# Editing a minibinder against an SRPBCC family protein

The target is an SRPBCC family protein from Nitrososphaerota.

Target sequence: MLISEKITINASSDDVWNHLQSLQGAEQYMPVVTKSEVKGTGLGTTRTCDVQMGDQSFQLMETLVKLDDSQKSLTIAIDNAPPPMKGLLIDFSILGDDSSSELQVSTQSEQTPENVKMIEGILNMICSGLKQFHEK

Starting binder sequence: PPPYSKEEIRLFLETLVQFFIELTGGEFDFDDDDDDDSPDARRFDRLFDQLYEMFAEVNGGDVAEEFAAARRRFRRA

Here is the predicted structure of the unmutated complex.
Amino acid sequence: MLISEKITINASSDDVWNHLQSLQGAEQYMPVVTKSEVKGTGLGTTRTCDVQMGDQSFQLMETLVKLDDSQKSLTIAIDNAPPPMKGLLIDFSILGDDSSSELQVSTQSEQTPENVKMIEGILNMICSGLKQFHEK
Amino acid sequence: PPPYSKEEIRLFLETLVQFFIELTGGEFDFDDDDDDDSPDARRFDRLFDQLYEMFAEVNGGDVAEEFAAARRRFRRA
């Protein structure tokens, strides 16, 4: 099944795309991410995110497995994370112009209804975080 | 910069708190005592304090209603 969130960002689509494809700065737009580190550039780039939630901490490990600069689309594989996120392929795409962007974040997965709700919430946080970060 | 909306904060809290509950495997024991000092209550309070500081900084400090609502919602979890 498709799990998808979409948001309008009142910022340049090139600016949103260049930030997104770099994988840099996840701590600047994702709640509870305290640090991120990116190794590489382009296809095959990896990202490690440190997460702190109260007395719980863990790492996310991610790889850029698809990248299409002309279409402003990419796919991140979640190599390591707590359930239900581990093993997901998260697709990002951006449409827009120099003043406005439409960001879509989605994954194709078979999940329990409870996990669908959790994944929807996480995709929504990504969308809202990127919107807040890019709008001044 | 625009603050998160009340709806966004509510959805963030629902997602993050539910995720935390699953990470801990915790069952929360809530009672009528105004000063709930159980281990689960202290863990929740640490999480809520962290989240409040984070979202209050982004939003300029006006998120108390959303946090109070979230605490009520998860007392029965």
């Amino acid at each position: 099944m498709l799990i998808s969130e979409k948001i309008t960002i009142n910022a340049s689509s090139d600016d949103v795309w260049n930030h997104l494809q770099s994988l840099q700065g996840a701590e600047q737009y994702m709640p509870v991410v305290t640090k991120s580190e990116v190794k590489g550039t382009g296809l095959g780039t990896t990202r490690t995110c440190d997460v702190q939630m109260g007395d719980q901490s863990f790492q996310l490990m991610e790889t850029l497995v698809k990248l299409d600069d002309s279409q402003k689309s990419l796919t991140i594989a979640i190599d390591n994370a707590p359930p239900p996120m581990k093993g997901l392929l998260i697709d990002f795409s951006i449409l827009g112009d120099d003043s406005s962007s439409e960001l879509q974040v989605s994954t194709q997965s078979e999940q329990t209804p409870e996990n669908v709700k959790m994944i929807e919430g996480i995709l929504n946080m990504i969308c809202s975080g990127l919107k807040q970060f890019h709008e001044k | 910069p625009p603050p998160y909306s009340k709806e966004e904060i509510r959805l963030f809290l629902e997602t993050l708190v539910q995720f935390f509950i699953e990470l801990t495997g915790g069952e929360f024991d809530f009672d009528d005592d105004d000063d709930d000092d159980s281990p689960d209550a202290r863990r929740f309070d640490r999480l809520f304090d962290q989240l409040y500081e984070m979202f209050a900084e982004v939003n300029g400090g006006d998120v108390a209603e959303e946090f109070a609502a979230a605490r009520r919602r998860f007392r029965r979890a």

Every structure and every effect on binding here is a computational prediction, not a measurement.

## The two binder helices and the surface around target Met53

The first design makes three binder edits: P1S, F12H and L47F. Pro1 grazes the target's C-terminal end, Phe12 rests on target Met125 and Ser128, and Leu47 covers target Met53 and Gly54. Computed binding holds about level. Ser1 hydrogen-bonds to target Gln132, His12 lies against target Asn124 and Met125, and Phe47 keeps the leucine's partners. The combination seems tolerated, but the starting binder remains the template, the best design so far and the base for further edits.

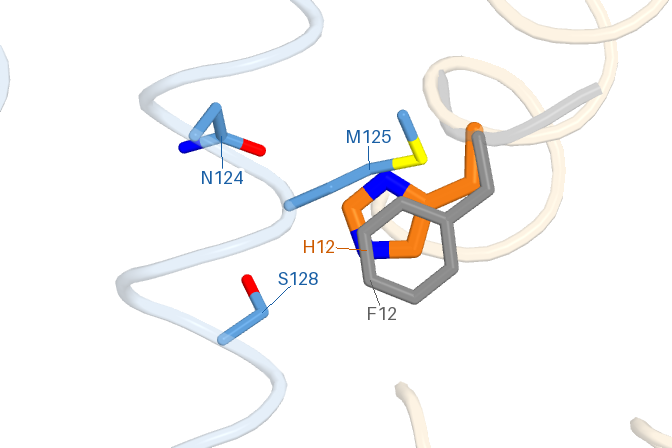
F12H beside target Asn124, Met125 and Ser128, with the old side chain gray, the new one orange and target residues blue. Dashes in these pictures mark polar contacts in a single prediction; some don't hold up in repeat predictions, and the text doesn't count them.

Next come T15V, F20H, R43N and V58Y. Thr15 sits on target Gly121, Phe20 on target Met53 and Gln56, and Val58 on target Gln132, while Arg43 forms a salt bridge with target Asp55. Computed binding goes down sharply. Val15 adds target Met125, but His20 loses target Gln56, Tyr58 only brushes target Pro31, and Asn43 trades the salt bridge for a hydrogen bond to backbone. Lost charge pairing and poorer packing may both contribute.

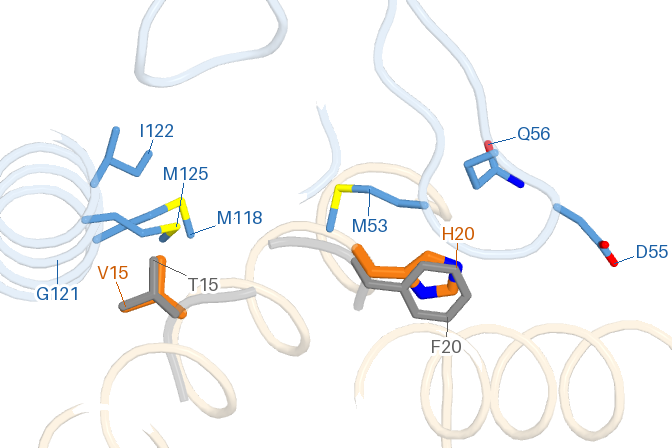
T15V and F20H with target Met53, Gln56, Gly121 and Met125.

Another design combines P1A, E8D, F19D and L47E. Glu8 hydrogen-bonds to target Ser128, and Phe19 nestles among target Met53, Phe58, Pro82 and Met118. Computed binding goes far down, and the binder has no reliable placement. Burying a carboxylate in Phe19's hydrophobic site is probably costly, though that edit is not tested alone.

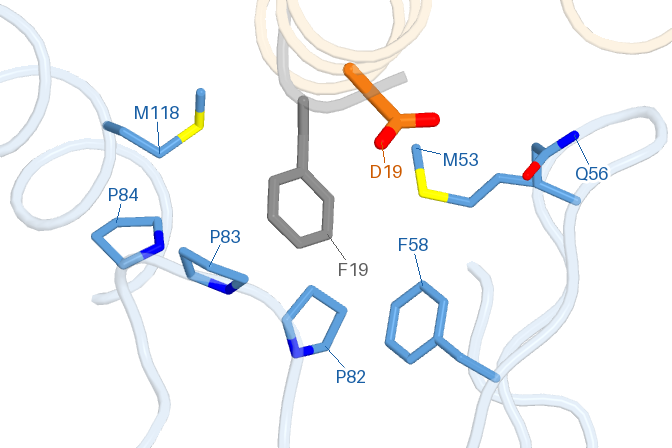
F19D, overlaid on the template's pose, among target Met53, Phe58, Pro82 and Met118.

Y4K, R46K, L47I and Q50M follow. Tyr4 lies on target Ser128 and Gln132, Arg46 skims target Asp55, and Gln50 hydrogen-bonds to the backbone of target Gln52 and Gly54. Computed binding drops steeply, leaving the new contacts uncertain. Methionine cannot reproduce glutamine's hydrogen bonds and lysine lacks tyrosine's flat ring, so either loss could matter.

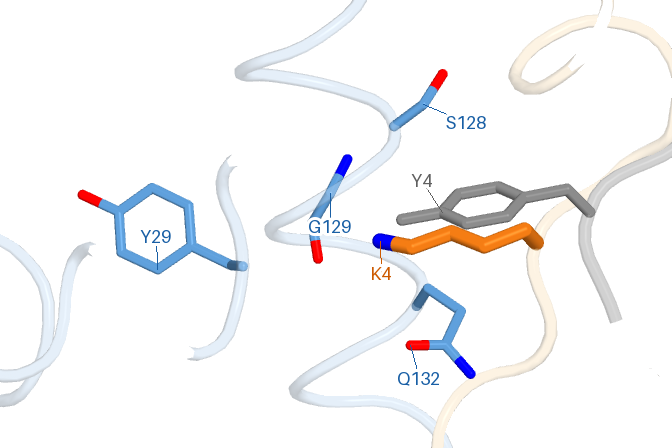
Y4K, overlaid on the template's pose, near target Ser128, Gly129 and Gln132.

E8N, L16M and F19N all fall on the binder's first helix, where Leu16 fits against target Val32, Met53 and Met125, one turn from binder Phe19. Computed binding goes down heavily, and no dependable complex emerges. Asparagine is neutral, so if position 19 is responsible, losing the large nonpolar ring may be harmful even without an added charge.

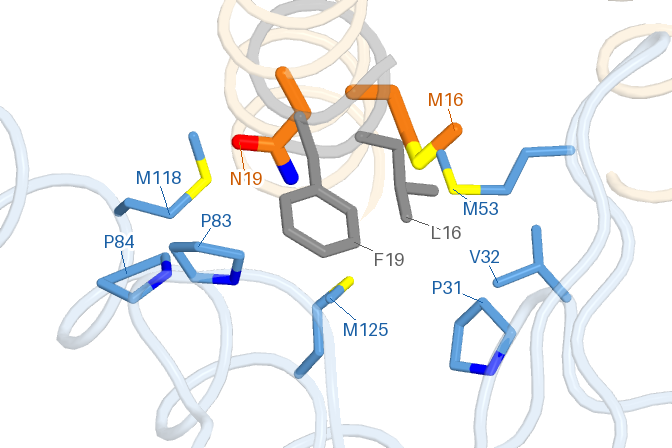
F19N and L16M, overlaid on the template's pose, with target Val32, Met53, Met118 and Met125.

L16F, F19K, L47A and Q50Y replace side chains gathered around target Met53 and its neighboring backbone. Computed binding falls a long way, and the binder's position is unresolved. Plausibly, lysine brings charge into a greasy site and alanine leaves a gap, while the new rings crowd their surroundings.

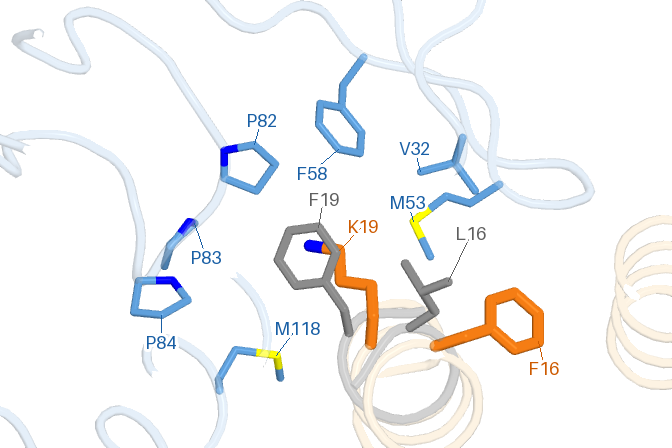
F19K and L16F, overlaid on the template's pose, with target Val32, Met53, Phe58 and Pro82.

The next design carries L16Y, F20L and Q50D. Leu16 and Phe20 both touch target Met53, and Gln50 holds the backbone on either side of it. Computed binding goes down sharply, with no trustworthy arrangement to inspect. Tyrosine may be too bulky at 16, and aspartate is shorter than glutamine and lacks its hydrogen-bond donor.

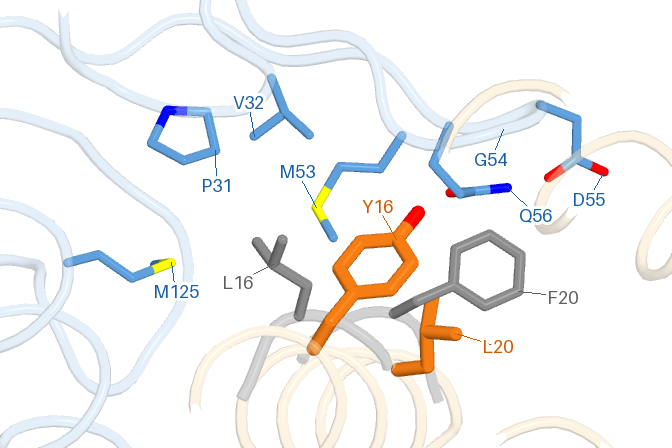
L16Y and F20L, overlaid on the template's pose, near target Val32, Met53, Gln56 and Met125.

## The binder's N-terminus and the target helix bearing Ser128

P1R, F20M and L51M alter the loosely held first residue, the ring against target Met53 and Gln56, and a leucine that just reaches target Val32. Computed binding goes down. Arg1 hydrogen-bonds to the backbone of target Gln132, and both methionines keep their predecessors' partners. Elsewhere some contacts form, but binder Tyr4, Leu47 and Met54 lose target Ser128, Gly54 and Val32, respectively, suggesting a less favorable seating.

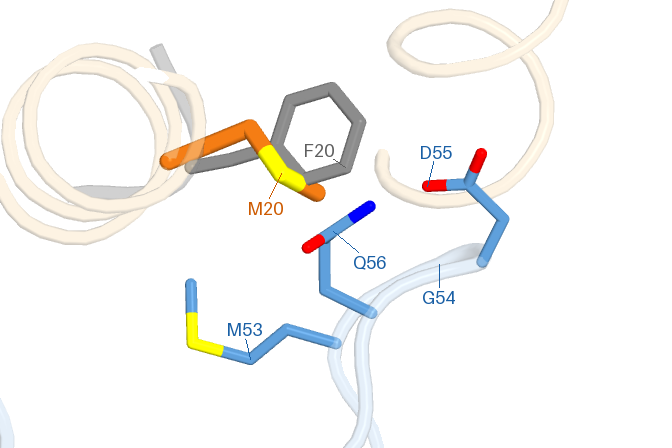
F20M beside target Met53, Gly54, Asp55 and Gln56.

P2A, I9L and L47F are tried together. Pro2 leans on target Glu135, Ile9 has no lasting partner, and Leu47 covers target Met53 and Gly54. Here computed binding goes down. Ala2 makes backbone hydrogen bonds with target Gln132 and Glu135, Leu9 stays unengaged, and Phe47 covers the same residues. These contacts do not explain the decline.

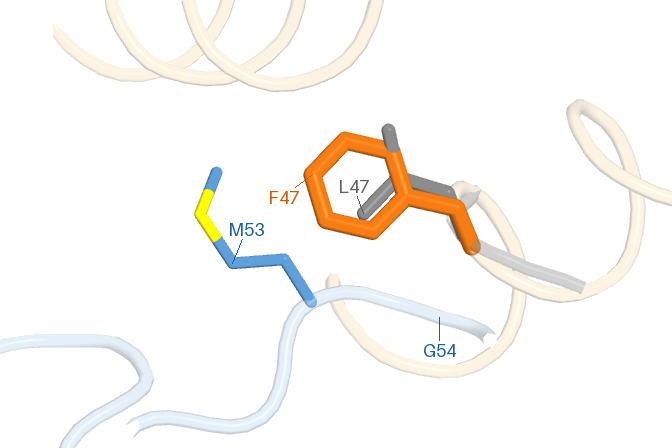
L47F against target Met53 and Gly54.

F12Y, Q50E and L51I change the ring on target Met125 and Ser128, the amide bonded to target Gln52 and Gly54, and the light contact with target Val32. Computed binding goes far down, and the binder cannot be placed with confidence. Glutamate has glutamine's shape but its side chain cannot donate a hydrogen bond, one possible reason such conservative edits cost so much.

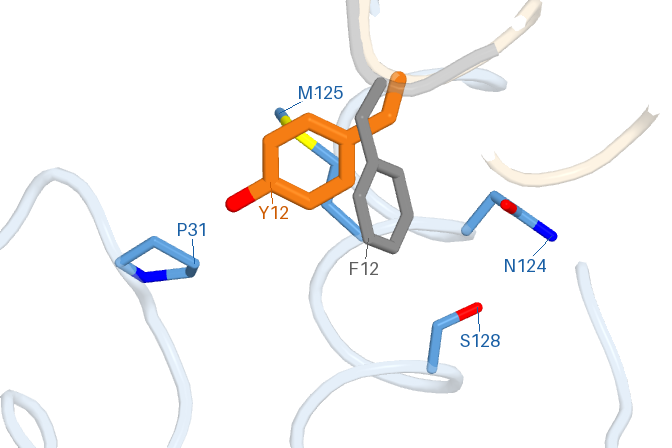
F12Y near target Pro31, Asn124, Met125 and Ser128.

P2A, F12H and L47F regroup earlier edits, at positions touching target Glu135, target Met125 and Ser128, and target Met53 and Gly54, respectively. Computed binding goes up, and this design becomes the template. Ala2 bonds backbone to backbone with target Gln132 and Glu135, His12 hydrogen-bonds to target Ser128 while touching target Asn124 and Met125, and Phe47 keeps its site.

Alanine offers a backbone NH that proline lacks, and histidine combines a flat ring with polar nitrogens. Each edit has already appeared without a gain, so the benefit probably depends on the combination, or on leaving out P1S and I9L.

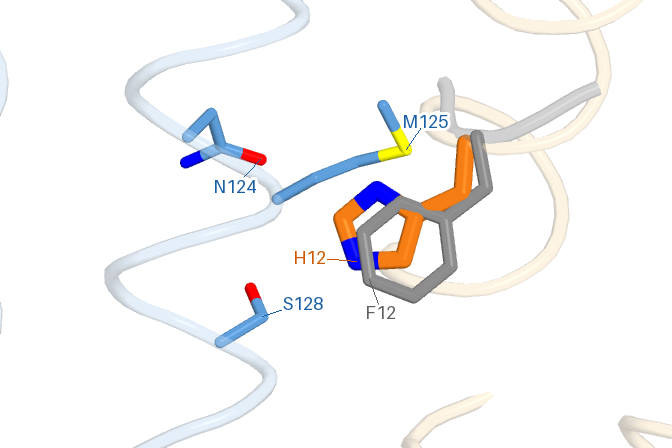
F12H with target Asn124, Met125 and Ser128.

## Along the binder's first helix

On this template come T15R, L16S, L23F and R43E. Thr15 meets target Gly121 and Ile122, Leu16 occupies its hydrophobic site, Leu23 touches target Gln56, Phe58 and Pro82, and Arg43 pairs with target Asp55. Computed binding drops steeply, with no reliable complex. Possible causes include crowding at 15 and 23, lost packing at 16, and repulsion between binder Glu43 and target Asp55.

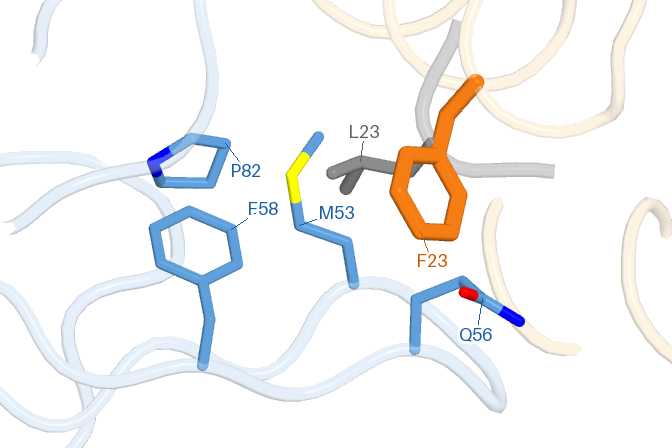
L23F, overlaid on the template's pose, among target Met53, Gln56, Phe58 and Pro82.

The next edits are P1L, H12V, F20K and F55L. Pro1 now rests on target Gln132 and Phe133, His12 bonds to target Ser128, Phe20 covers target Met53 and Gln56, and Phe55 meets target Pro31. Computed binding goes down greatly, and the new geometry is uncertain. Valine cannot supply histidine's hydrogen bond, and lysine probably suits the target methionine poorly.

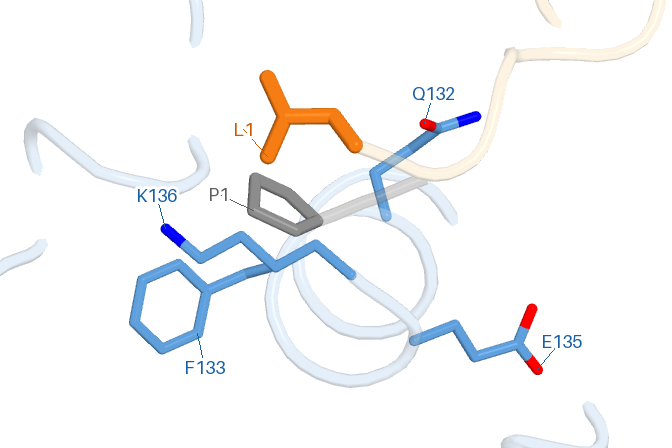
P1L near target Gln132, Phe133, Glu135 and Lys136.

Y4M, E8K and Q18F follow. Tyr4 and Glu8 share target Ser128, while Gln18 lies on target Met118. Computed binding goes down sharply. Phe18 adds contact with target Glu114, but Met4 and Lys8 only graze the target, and binder Pro1 and Ala2 lose contacts with target Gln132. The binder's N-terminal segment appears to loosen, perhaps because the tyrosine helps anchor it.

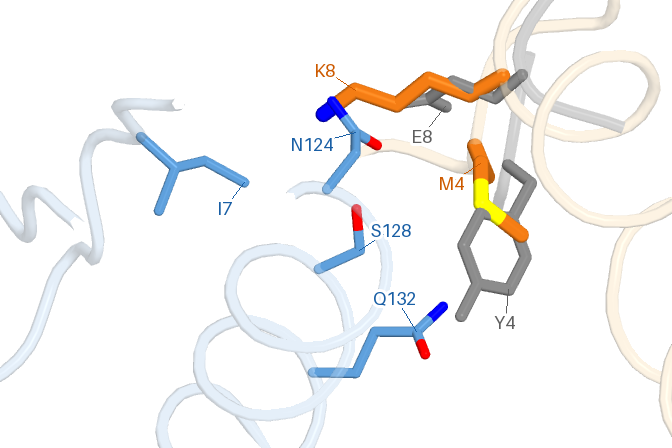
Y4M and E8K near target Asn124, Ser128 and Gln132, with the template overlaid on the new pose.

## The rims near target Pro31 and Gln56

Another design makes E14D, M54I, F55Y and A77Q. Met54 touches target Pro31 and Val32, Phe55 shares that proline, and Glu14 and Ala77 have no steady partners in the template. Computed binding goes up, and all four edits pass into the new template. Ile54 keeps only target Val32, and Tyr55 stays on target Pro31. Binder Tyr4 and Val58 gain target Gly129 and Gln132, respectively, although binder Glu8 loses its hydrogen bond and His12 some packing. The second helix may sit better, but the contacts give no clear explanation.

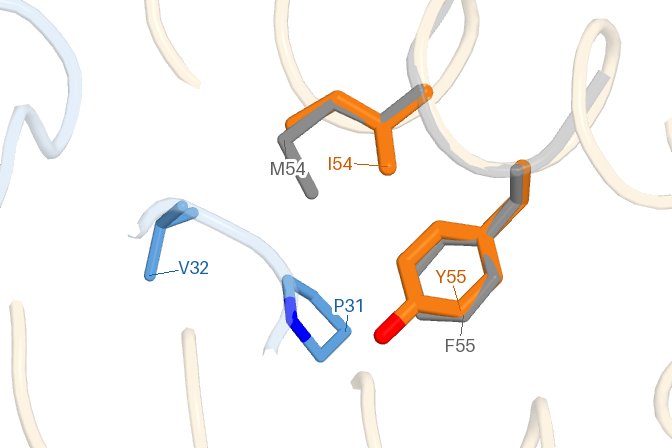
M54I and F55Y beside target Pro31 and Val32.

E22M, T24A and D35E come next. Glu22 lies near the similarly charged target Glu114, Thr24 touches target Gln56, and Asp35 makes no steady contact. Computed binding is essentially unchanged, so the template stays. Met22 reaches target Pro83 and Met118, and the Ala24 backbone hydrogen-bonds to target Gln56. The repulsion removed may be weak, perhaps because water screens it.

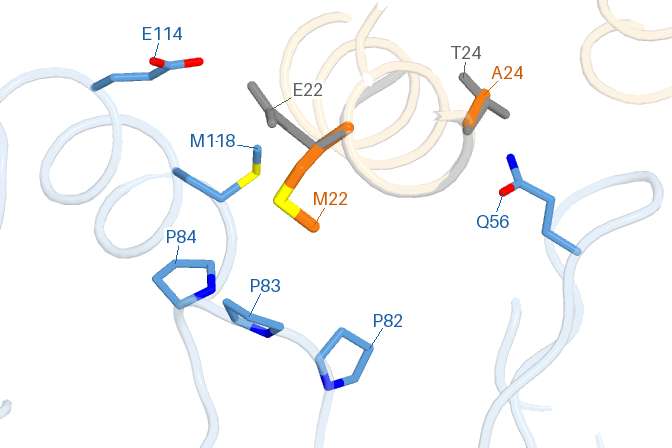
E22M and T24A with target Gln56, Pro83, Glu114 and Met118.

E22M and T24A return with P1S and Q18N, where Pro1 contacts target Gln132 and Phe133 and Gln18 contacts target Met118. Computed binding again stays about level, and the edits are not kept. Ser1 gains a backbone hydrogen bond with target Glu135 and Met22 touches target Pro83, while Asn18 and Ala24 scarcely reach their partners. Small gains and losses may cancel.

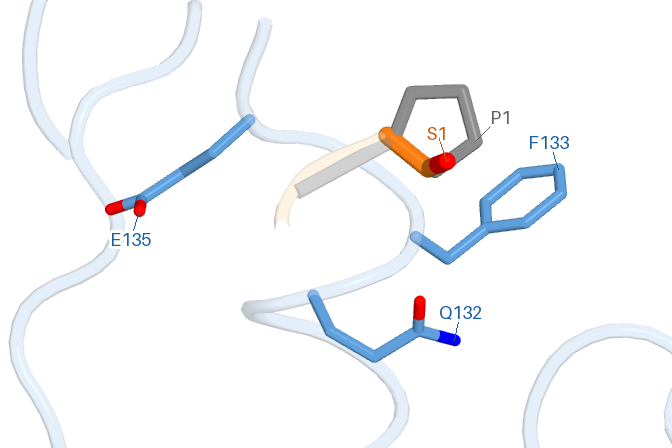
P1S beside target Gln132, Phe133 and Glu135.

## What this target wants from a binder

The best design by computed binding carries P2A, F12H, E14D, L47F, M54I, F55Y and A77Q.

Final binder sequence: PAPYSKEEIRLHLDTLVQFFIELTGGEFDFDDDDDDDSPDARRFDRFFDQLYEIYAEVNGGDVAEEFAAARRRFRRQ

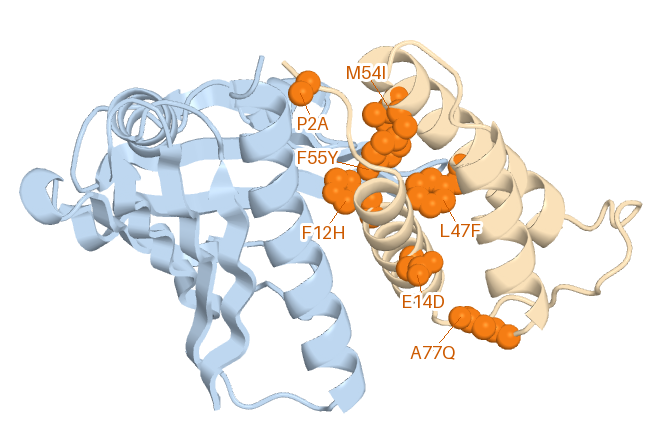
The final complex, with the target pale blue, the binder pale orange and side chains that differ from the start as orange spheres.

The predictions favor a hydrophobic center, with binder Leu16, Phe19 and Phe20 around target Met53, Leu23 alongside, and leucine or phenylalanine at 47. At its border they favor binder Gln50 for hydrogen bonds to target backbone and Arg43 opposite target Asp55. Along the target's C-terminal stretch, they favor binder Ala2 together with His12, Tyr4's ring and a compact Thr15. Binder Ile54 and Tyr55 supply nonpolar surface for target Val32 and Pro31.

Computed binding goes down in every design that makes binder position 19 polar or charged, or that replaces Tyr4, Glu8, Leu16, Phe20, Arg43 or Gln50, even conservatively. Those are the changes to avoid, although the edits always come in groups, so each position's share remains an inference.